Scientist: The target is a DUF2911 domain-containing protein from Cytophagia: MKKLIFALLSFISLSVFAQNQASPPATAIQKIGNLNVIVKYYQPSVKGRLVFGTKEQKALVPYGEVWRTGANEATTIELSKDAQIQGQTLAKGTYSVFTIPGPTEWTVIFNKVAKQWGAYSYKADQDVLRVTGKVSESKPTEQFTITLSNTGQLSFIWDKTSVSVYVK

The starting design is an 86-residue minibinder: MFEYELDVEPLEFKRVAGPNLDGLLEVFIRFVVREKEMSEEDWKKLEKLKEELEEYAKKYGNFAPLEIKELEGGKVEVQIVVELPQ

Predicted complex (target, then binder):
């Protein structure tokens, strides 16, 4: 007889906050020329913490590690047509968007397995495109925000960090 | 602590637990089994767990999805996430 056993922690006797600190879902929608782009993600908050940095600094999102680019499910991007991102082709479709933050630049990863919880099942051999974006300073931004302009600037903004890549 | 027992040998199994960005304990479980080795009782256990997780999620406003996906080769992937207070 073969058995698969897994355990969940007991939650029945725990005192639970009313969880108004959850990371809400968000969507960025834009038309760039004839290309329609939909980005869906979840917005974690800074809450007085160090968000990007080294593991030694105890940052929430350590440099050099693959990040779901938000909270909960990984960020997704849907393209209505083939597009170019940082001058490289990405075919029509829906992709998960992972990032690898760095102190001066980020790697932005488009992965063909669109639906993933966190980065737990992330595999690099499923990436279809990797591009880079330079880190710049932004106004302090409490909730992680992804913006997309009608000229194709896709920006990842959290705390004092902004990173952009360009879509056309 | 809840323990769920299925009478099937997993092809793949992964469990990770740790704090998430919202300060909750996040438990992630993923396993892959051969569909033909899942008994009717095993499926009933998964459906009961999914219902319990849905009730938990509604009651506390947390995430607790259980997702089942058919894979090629007669395989089934089960993925469970539970957010718990610390």
């Amino acid at each position: 007889m073969k058995k698969l056993i897994f355990a969940l922690l007991s939650f029945i006797s725990l005192s639970v906050f009313a969880q108004n600190q959850a990371s809400p879902p968000a969507t960025a929608i834009q038309k760039i020329g004839n290309l329609n782009v939909i980005v869906k993600y979840y917005q974690p908050s800074v809450k007085g913490r160090l968000v990007f940095g080294t593991k030694e600094q105890k940052a929430l999102v350590p440099y050099g590690e693959v990040w779901r680019t938000g909270a909960n499910e990984a960020t997704t991007i849907e393209l209505s047509k083939d597009a170019q991102i940082q001058g490289q082709t990405l075919a029509k479709g829906t992709y998960s968007v992972f990032t690898i933050p760095g102190p001066t630049e980020w790697t932005v990863i488009f992965n063909k397995v669109a639906k993933q919880w966190g980065a737990y099942s992330y595999k690099a051999d499923q990436d279809v495109l990797r591009v880079t974006g330079k880190v710049s300073e932004s106004k302090p931004t409490e909730q992680f925000t992804i913006t997309l302009s009608n000229t194709g600037q896709l920006s990842f903004i959290w705390d004092k960090t902004s990173v952009s890549v360009y879509v056309k | 602590m809840f323990e769920y027992e299925l009478d099937v040998e997993p092809l793949e199994f992964k469990r990770v637990a740790g704090p998430n960005l919202d300060g909750l304990l996040e438990v992630f479980i993923r396993f892959v089994v051969r569909e033909k080795e899942m008994s009717e009782e095993d499926w009933k256990k998964l459906e009961k767990l999914k219902e319990e997780l849905e009730e938990y999620a509604k009651k506390y406003g947390n995430f607790a999805p259980l997702e089942i996906k058919e894979l090629e080769g007669g395989k089934v992937e089960v993925q469970i996430v539970v957010e718990l207070p610390q």

Where do they meet?

Colleague: The binder's first strand pairs with the target's Leu4 to Leu8. Its sheet also meets target Trp117 and Tyr120, and a loop reaches target Pro44 and Leu60. All structures and binding effects here are computed estimates, not measurements.

Scientist: Binder Tyr4, in strand one, and Val8, just beyond, make backbone hydrogen bonds with target Phe6 and Leu4. How's binding affected by Y4F/V8M?

Colleague: It isn't, really, as predicted, so the starting design stays. Phe4 still touches target Phe6 and Met8 grazes target Lys2 and Lys3, but both backbone bonds disappear, at no evident cost.

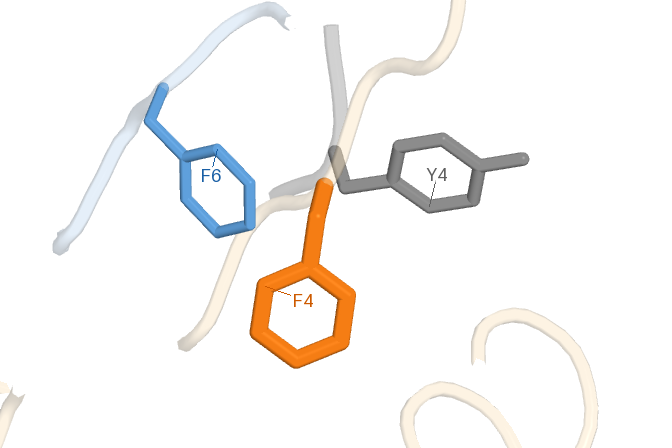
Y4F beside target Phe6, with the old side chain gray, the new one orange and target residues blue. Each close-up shows one of several predicted models, with close polar atoms joined by dashes; some don't hold up in repeat predictions, and the text doesn't count them.

Scientist: Is G18Q bad news for binding? That strand-two glycine has no steady contact.

Colleague: No, it's predicted good news, and becomes the best design so far. Gln18 rests against target Tyr120 and hydrogen-bonds to it, probably using surface that glycine cannot reach.

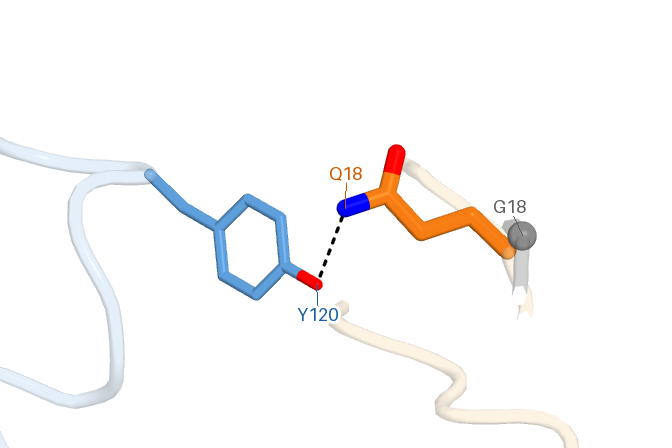
G18Q beside target Tyr120.

Scientist: Binder Gly23, in strand three, has no lasting contact, while loop residue Phe63 touches target Tyr42, Asn72 and Trp117. Would G23W/F63I tighten or loosen the grip?

Colleague: Loosen it greatly, in the prediction, leaving no reliable placement. Tryptophan may not fit, or the aromatic ring at 63 may be missed.

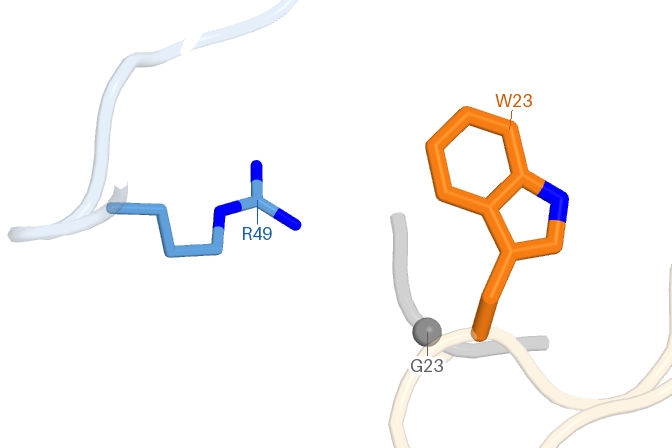
G23W near target Arg49, with the variant laid onto the earlier design's pose.

Scientist: In strand five, Glu83 grazes target Asn72 and Trp117, and Leu84 touches target Leu9. Is E83Q/L84Y something I'd regret ordering?

Colleague: No, predicted binding improves, and both mutations carry forward. Gln83 hydrogen-bonds to target Asn72. Tyr84 bonds to the target's Leu9 backbone and lies against Leu9, Phe11 and Leu14, a greasy patch that plausibly suits its ring. Either mutation could be responsible.

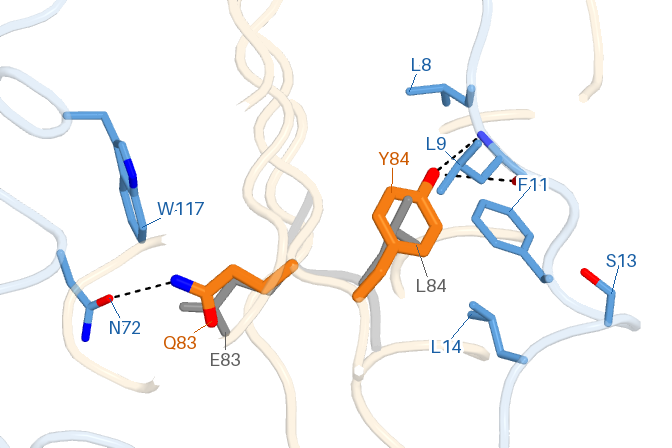
E83Q/L84Y with target Leu9, Phe11, Leu14, Asn72 and Trp117.

Scientist: Loop residue Leu21 touches target Pro44 and Leu60, its backbone bonding to Arg49. Strand-three Phe28 touches target Trp117 and Tyr120. Is L21Y/F28N worth it?

Colleague: Probably not; binding is predicted to fall. Tyr21 adds a hydrogen bond to target Trp67, but Asn28 loses Trp117, and binder Glu26 loses its salt bridge to target Arg68. Those losses may outweigh the gain.

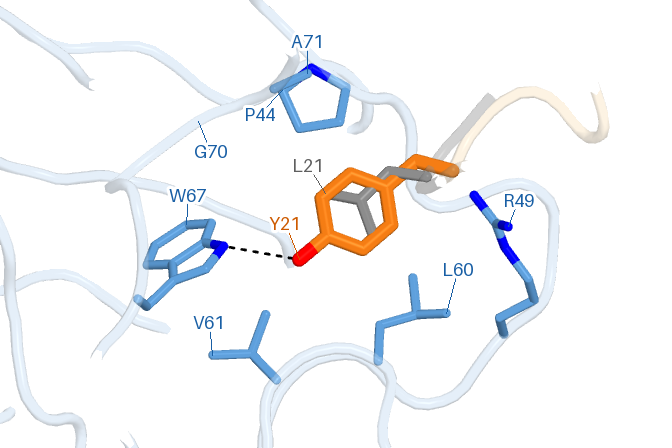
L21Y among target Pro44, Arg49, Leu60, Trp67 and Ala71.

Scientist: How's binding affected by F63P, removing the aromatic ring from target Tyr42, Asn72 and Trp117?

Colleague: Hardly at all, by prediction, so it isn't kept. Pro63 still touches target Tyr42 and Trp117 and adds Glu73, suggesting that aromaticity is dispensable here.

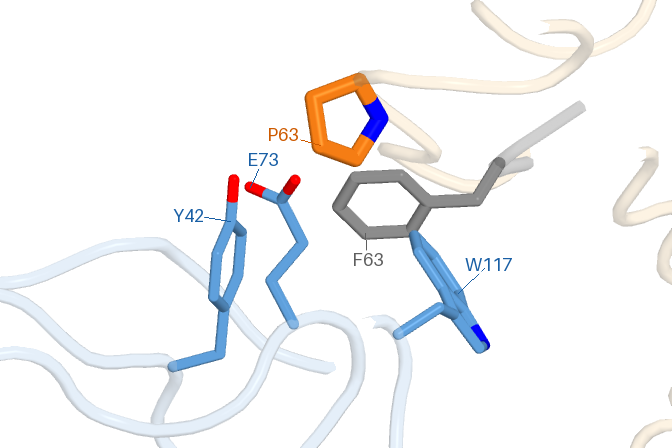
F63P with target Tyr42, Glu73 and Trp117, the old binder laid onto the new pose.

Scientist: Strand-one Phe2 pairs with target Leu8 and touches Ser10, while Leu21 sits against target Pro44 and Leu60. Is F2L/L21P bad news?

Colleague: Yes, predicted binding weakens. Leu2 keeps the same contacts, while Pro21 trades target Leu60 for Ala71. Proline may constrain the loop awkwardly, though its effect isn't isolated.

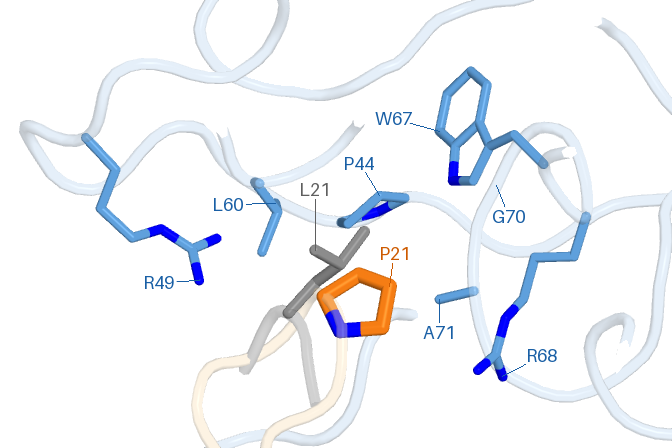
L21P among target Pro44, Arg49, Leu60 and Ala71.

Scientist: Strand-three Glu26 forms a salt bridge with target Arg68 and hydrogen-bonds to Trp117 and Tyr120, the rings binder Phe28 touches. Would E26I/F28L tighten or loosen the grip?

Colleague: A severe loosening is predicted, with no dependable bound arrangement. Isoleucine cannot make glutamate's polar contacts, a likely cause, though Leu28 may contribute.

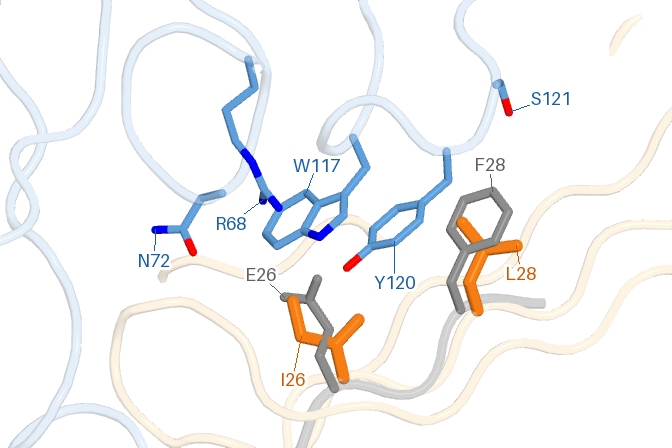
E26I/F28L with target Arg68, Trp117 and Tyr120.

Scientist: Would I regret ordering L21Q/F31V? Leu21 touches target Pro44 and Leu60, and strand-three Phe31 touches target Leu4 and Phe6.

Colleague: Probably; modelled binding gets worse. Binder Gln21 retains only the backbone bond to target Arg49, and Val31 no longer reaches target Phe6. Thinner packing at both places may explain it.

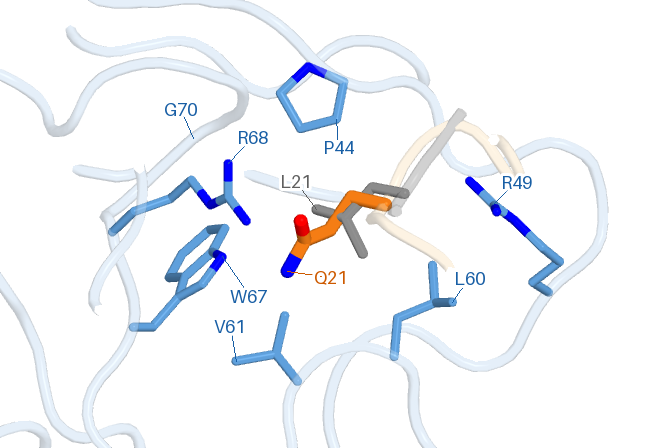
L21Q among target Pro44, Arg49 and Leu60.

Scientist: I'm thinking about Q18Y/E26M. Both old residues hydrogen-bond to target Tyr120, and Glu26 also holds Arg68 and Trp117. Worth it?

Colleague: Probably not; predicted binding falls sharply, and the binder's position becomes uncertain. Methionine lacks the charge for target Arg68, and the bulkier Tyr18 could also interfere.

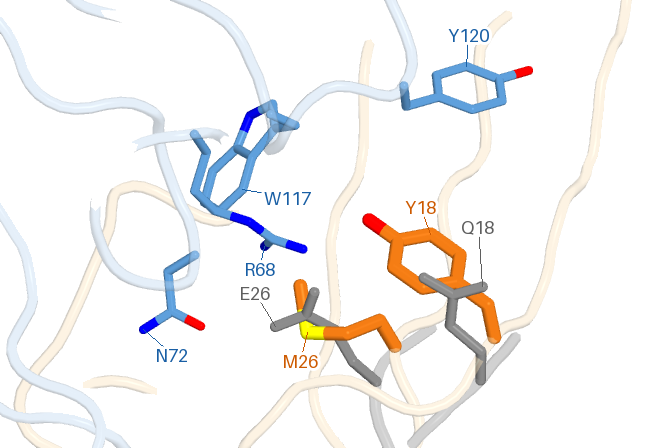
Q18Y/E26M with target Arg68, Trp117 and Tyr120.

Scientist: Binder Tyr4 pairs with target Phe6 and leans on it and Leu8. How's binding affected by Y4L?

Colleague: Little change is expected, and Tyr4 stays. The new leucine preserves the backbone bond and packing with target Phe6, which apparently suffices.

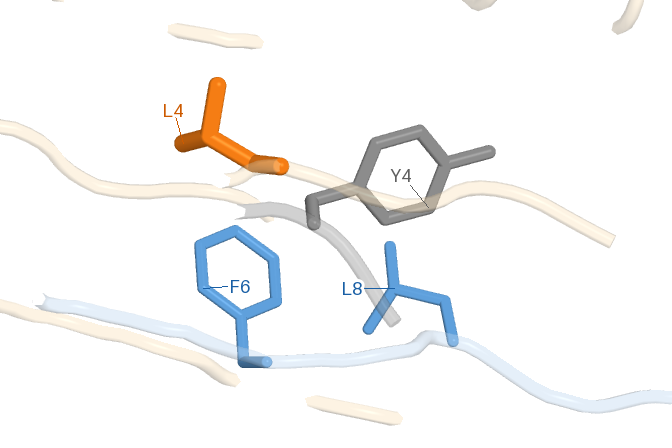
Y4L beside target Phe6 and Leu8.

Scientist: Phe28 lies against target Trp117 and Tyr120, and loop residue Pro65 just brushes Trp117. May I ask whether F28I/P65L is bad news?

Colleague: Yes, very bad news for predicted binding. Ile28 still touches both target rings and Leu65 meets Trp117, but binder Glu26 loses its bridge to target Arg68. That may matter, though the contacts don't fully explain so large a drop.

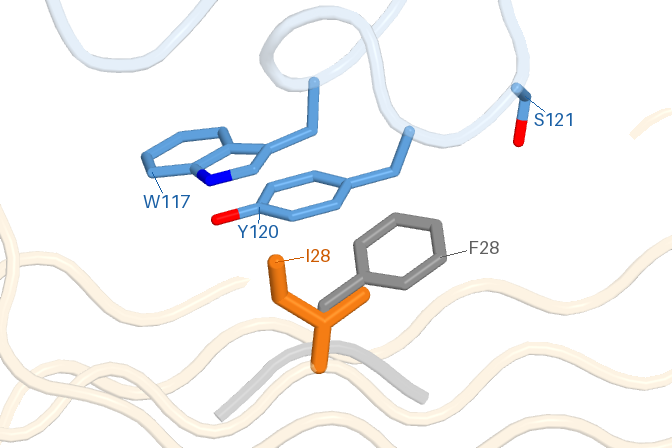
F28I with target Trp117, Tyr120 and Ser121.

Scientist: Would E26V/F31M tighten or loosen the grip? Glu26 holds target Arg68, Trp117 and Tyr120, and Phe31 covers target Leu4 and Phe6.

Colleague: Loosen it, according to the prediction. Met31 keeps both partners, but Val26 only skims the two target rings, so the missing polar bonds are the likelier cause.

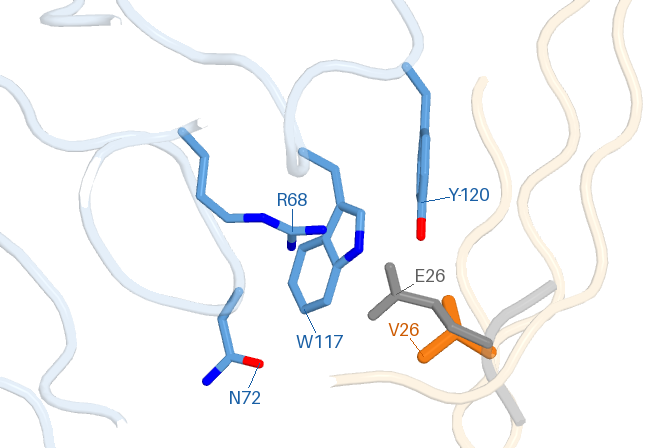
E26V with target Arg68, Trp117 and Tyr120.

Scientist: Leu21 rests on target Pro44 and Leu60, while loop residue Asn62 scarcely reaches target Gln19. Is L21E/N62L an order I'd regret?

Colleague: No, computed binding improves, making this the best design so far. Glu21 keeps leucine's contacts and adds a salt bridge to target Arg68, a hydrogen bond to Trp67 and packing with Ala71. Leu62 only grazes target Asn20 and Ala22, so the carboxylate probably matters more, though no variant separates them.

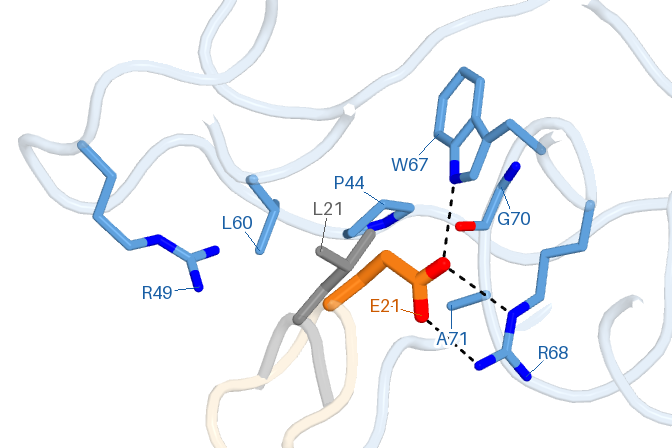
L21E among target Pro44, Leu60, Trp67, Arg68 and Ala71.

Scientist: Is E26M/Y56V worth it? Glu26 still bonds to target Arg68, Trp117 and Tyr120, and Tyr56, on the binder's helix, touches target Phe11 and Leu14.

Colleague: Probably not; a steep fall in binding is predicted, with no trustworthy complex. Losing glutamate's bonds is again a plausible reason, and valine may also leave the greasy patch uncovered.

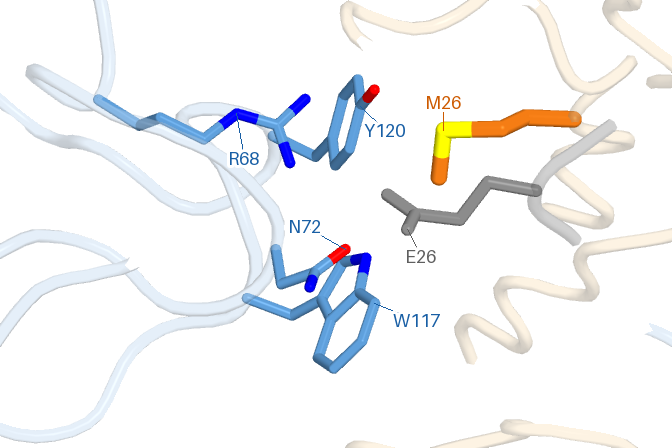
E26M with target Arg68, Trp117 and Tyr120.

Scientist: Strand-two Lys14 hydrogen-bonds to the target's Tyr120 backbone, and Gln83 to target Asn72. How's binding affected by K14I/Q83S?

Colleague: Negatively, in the prediction. Both bonds vanish, presumably because isoleucine's side chain has no donor and serine is too short.

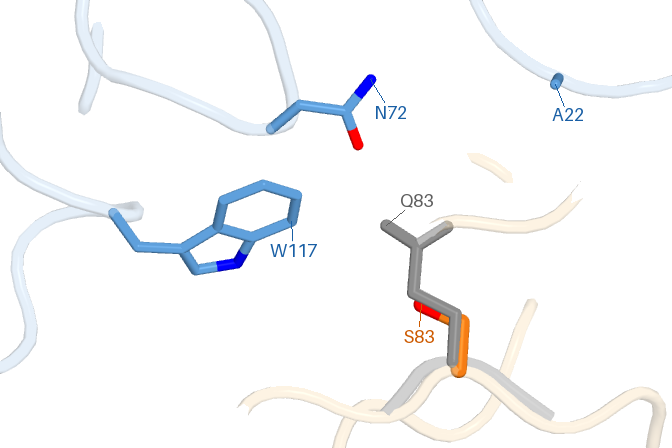
Q83S with target Ala22, Asn72 and Trp117.

Scientist: Strand-three Leu24 lightly brushes target Asn20, Gln21 and Ala22. Is L24H bad news?

Colleague: Neither good nor bad for expected binding, so Leu24 stays. His24 settles against target Asn20, apparently too minor a contact to matter.

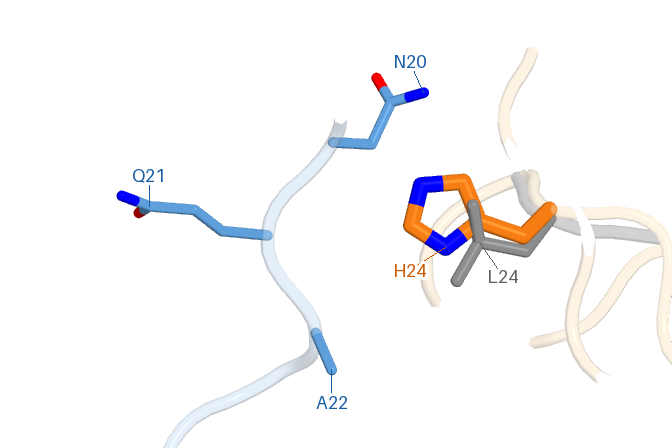
L24H beside target Asn20, Gln21 and Ala22.

Scientist: Which design is best overall?

Colleague: The one carrying G18Q/L21E/N62L/E83Q/L84Y, predicted to bind far better than the start, with a confidently modelled interface: MFEYELDVEPLEFKRVAQPNEDGLLEVFIRFVVREKEMSEEDWKKLEKLKEELEEYAKKYGLFAPLEIKELEGGKVEVQIVVQYPQ

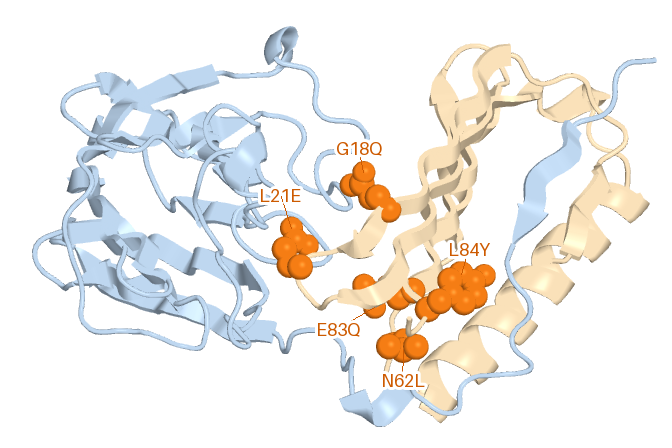
The final complex, with the target pale blue, the binder pale orange and side chains that differ from the start as orange spheres.

Scientist: So what does this target want from a binder?

Colleague: The predictions favor glutamates at binder positions 21 and 26, both pairing with target Arg68 and hydrogen-bonding to nearby aromatic residues. They favor long polar side chains at 14, 18 and 83, reaching target Tyr120 and Asn72, and phenylalanine at 28. Along target Leu4 to Leu14, they favor a paired first strand backed by large hydrophobic groups such as binder Phe31, Tyr56 and Tyr84. Binder positions 4, 24 and 63 tolerate some change.

They argue against hydrophobic residues at 26, smaller ones at 28 and perhaps bulk at 23. Most of this rests on paired mutations; among the gains, only G18Q is isolated.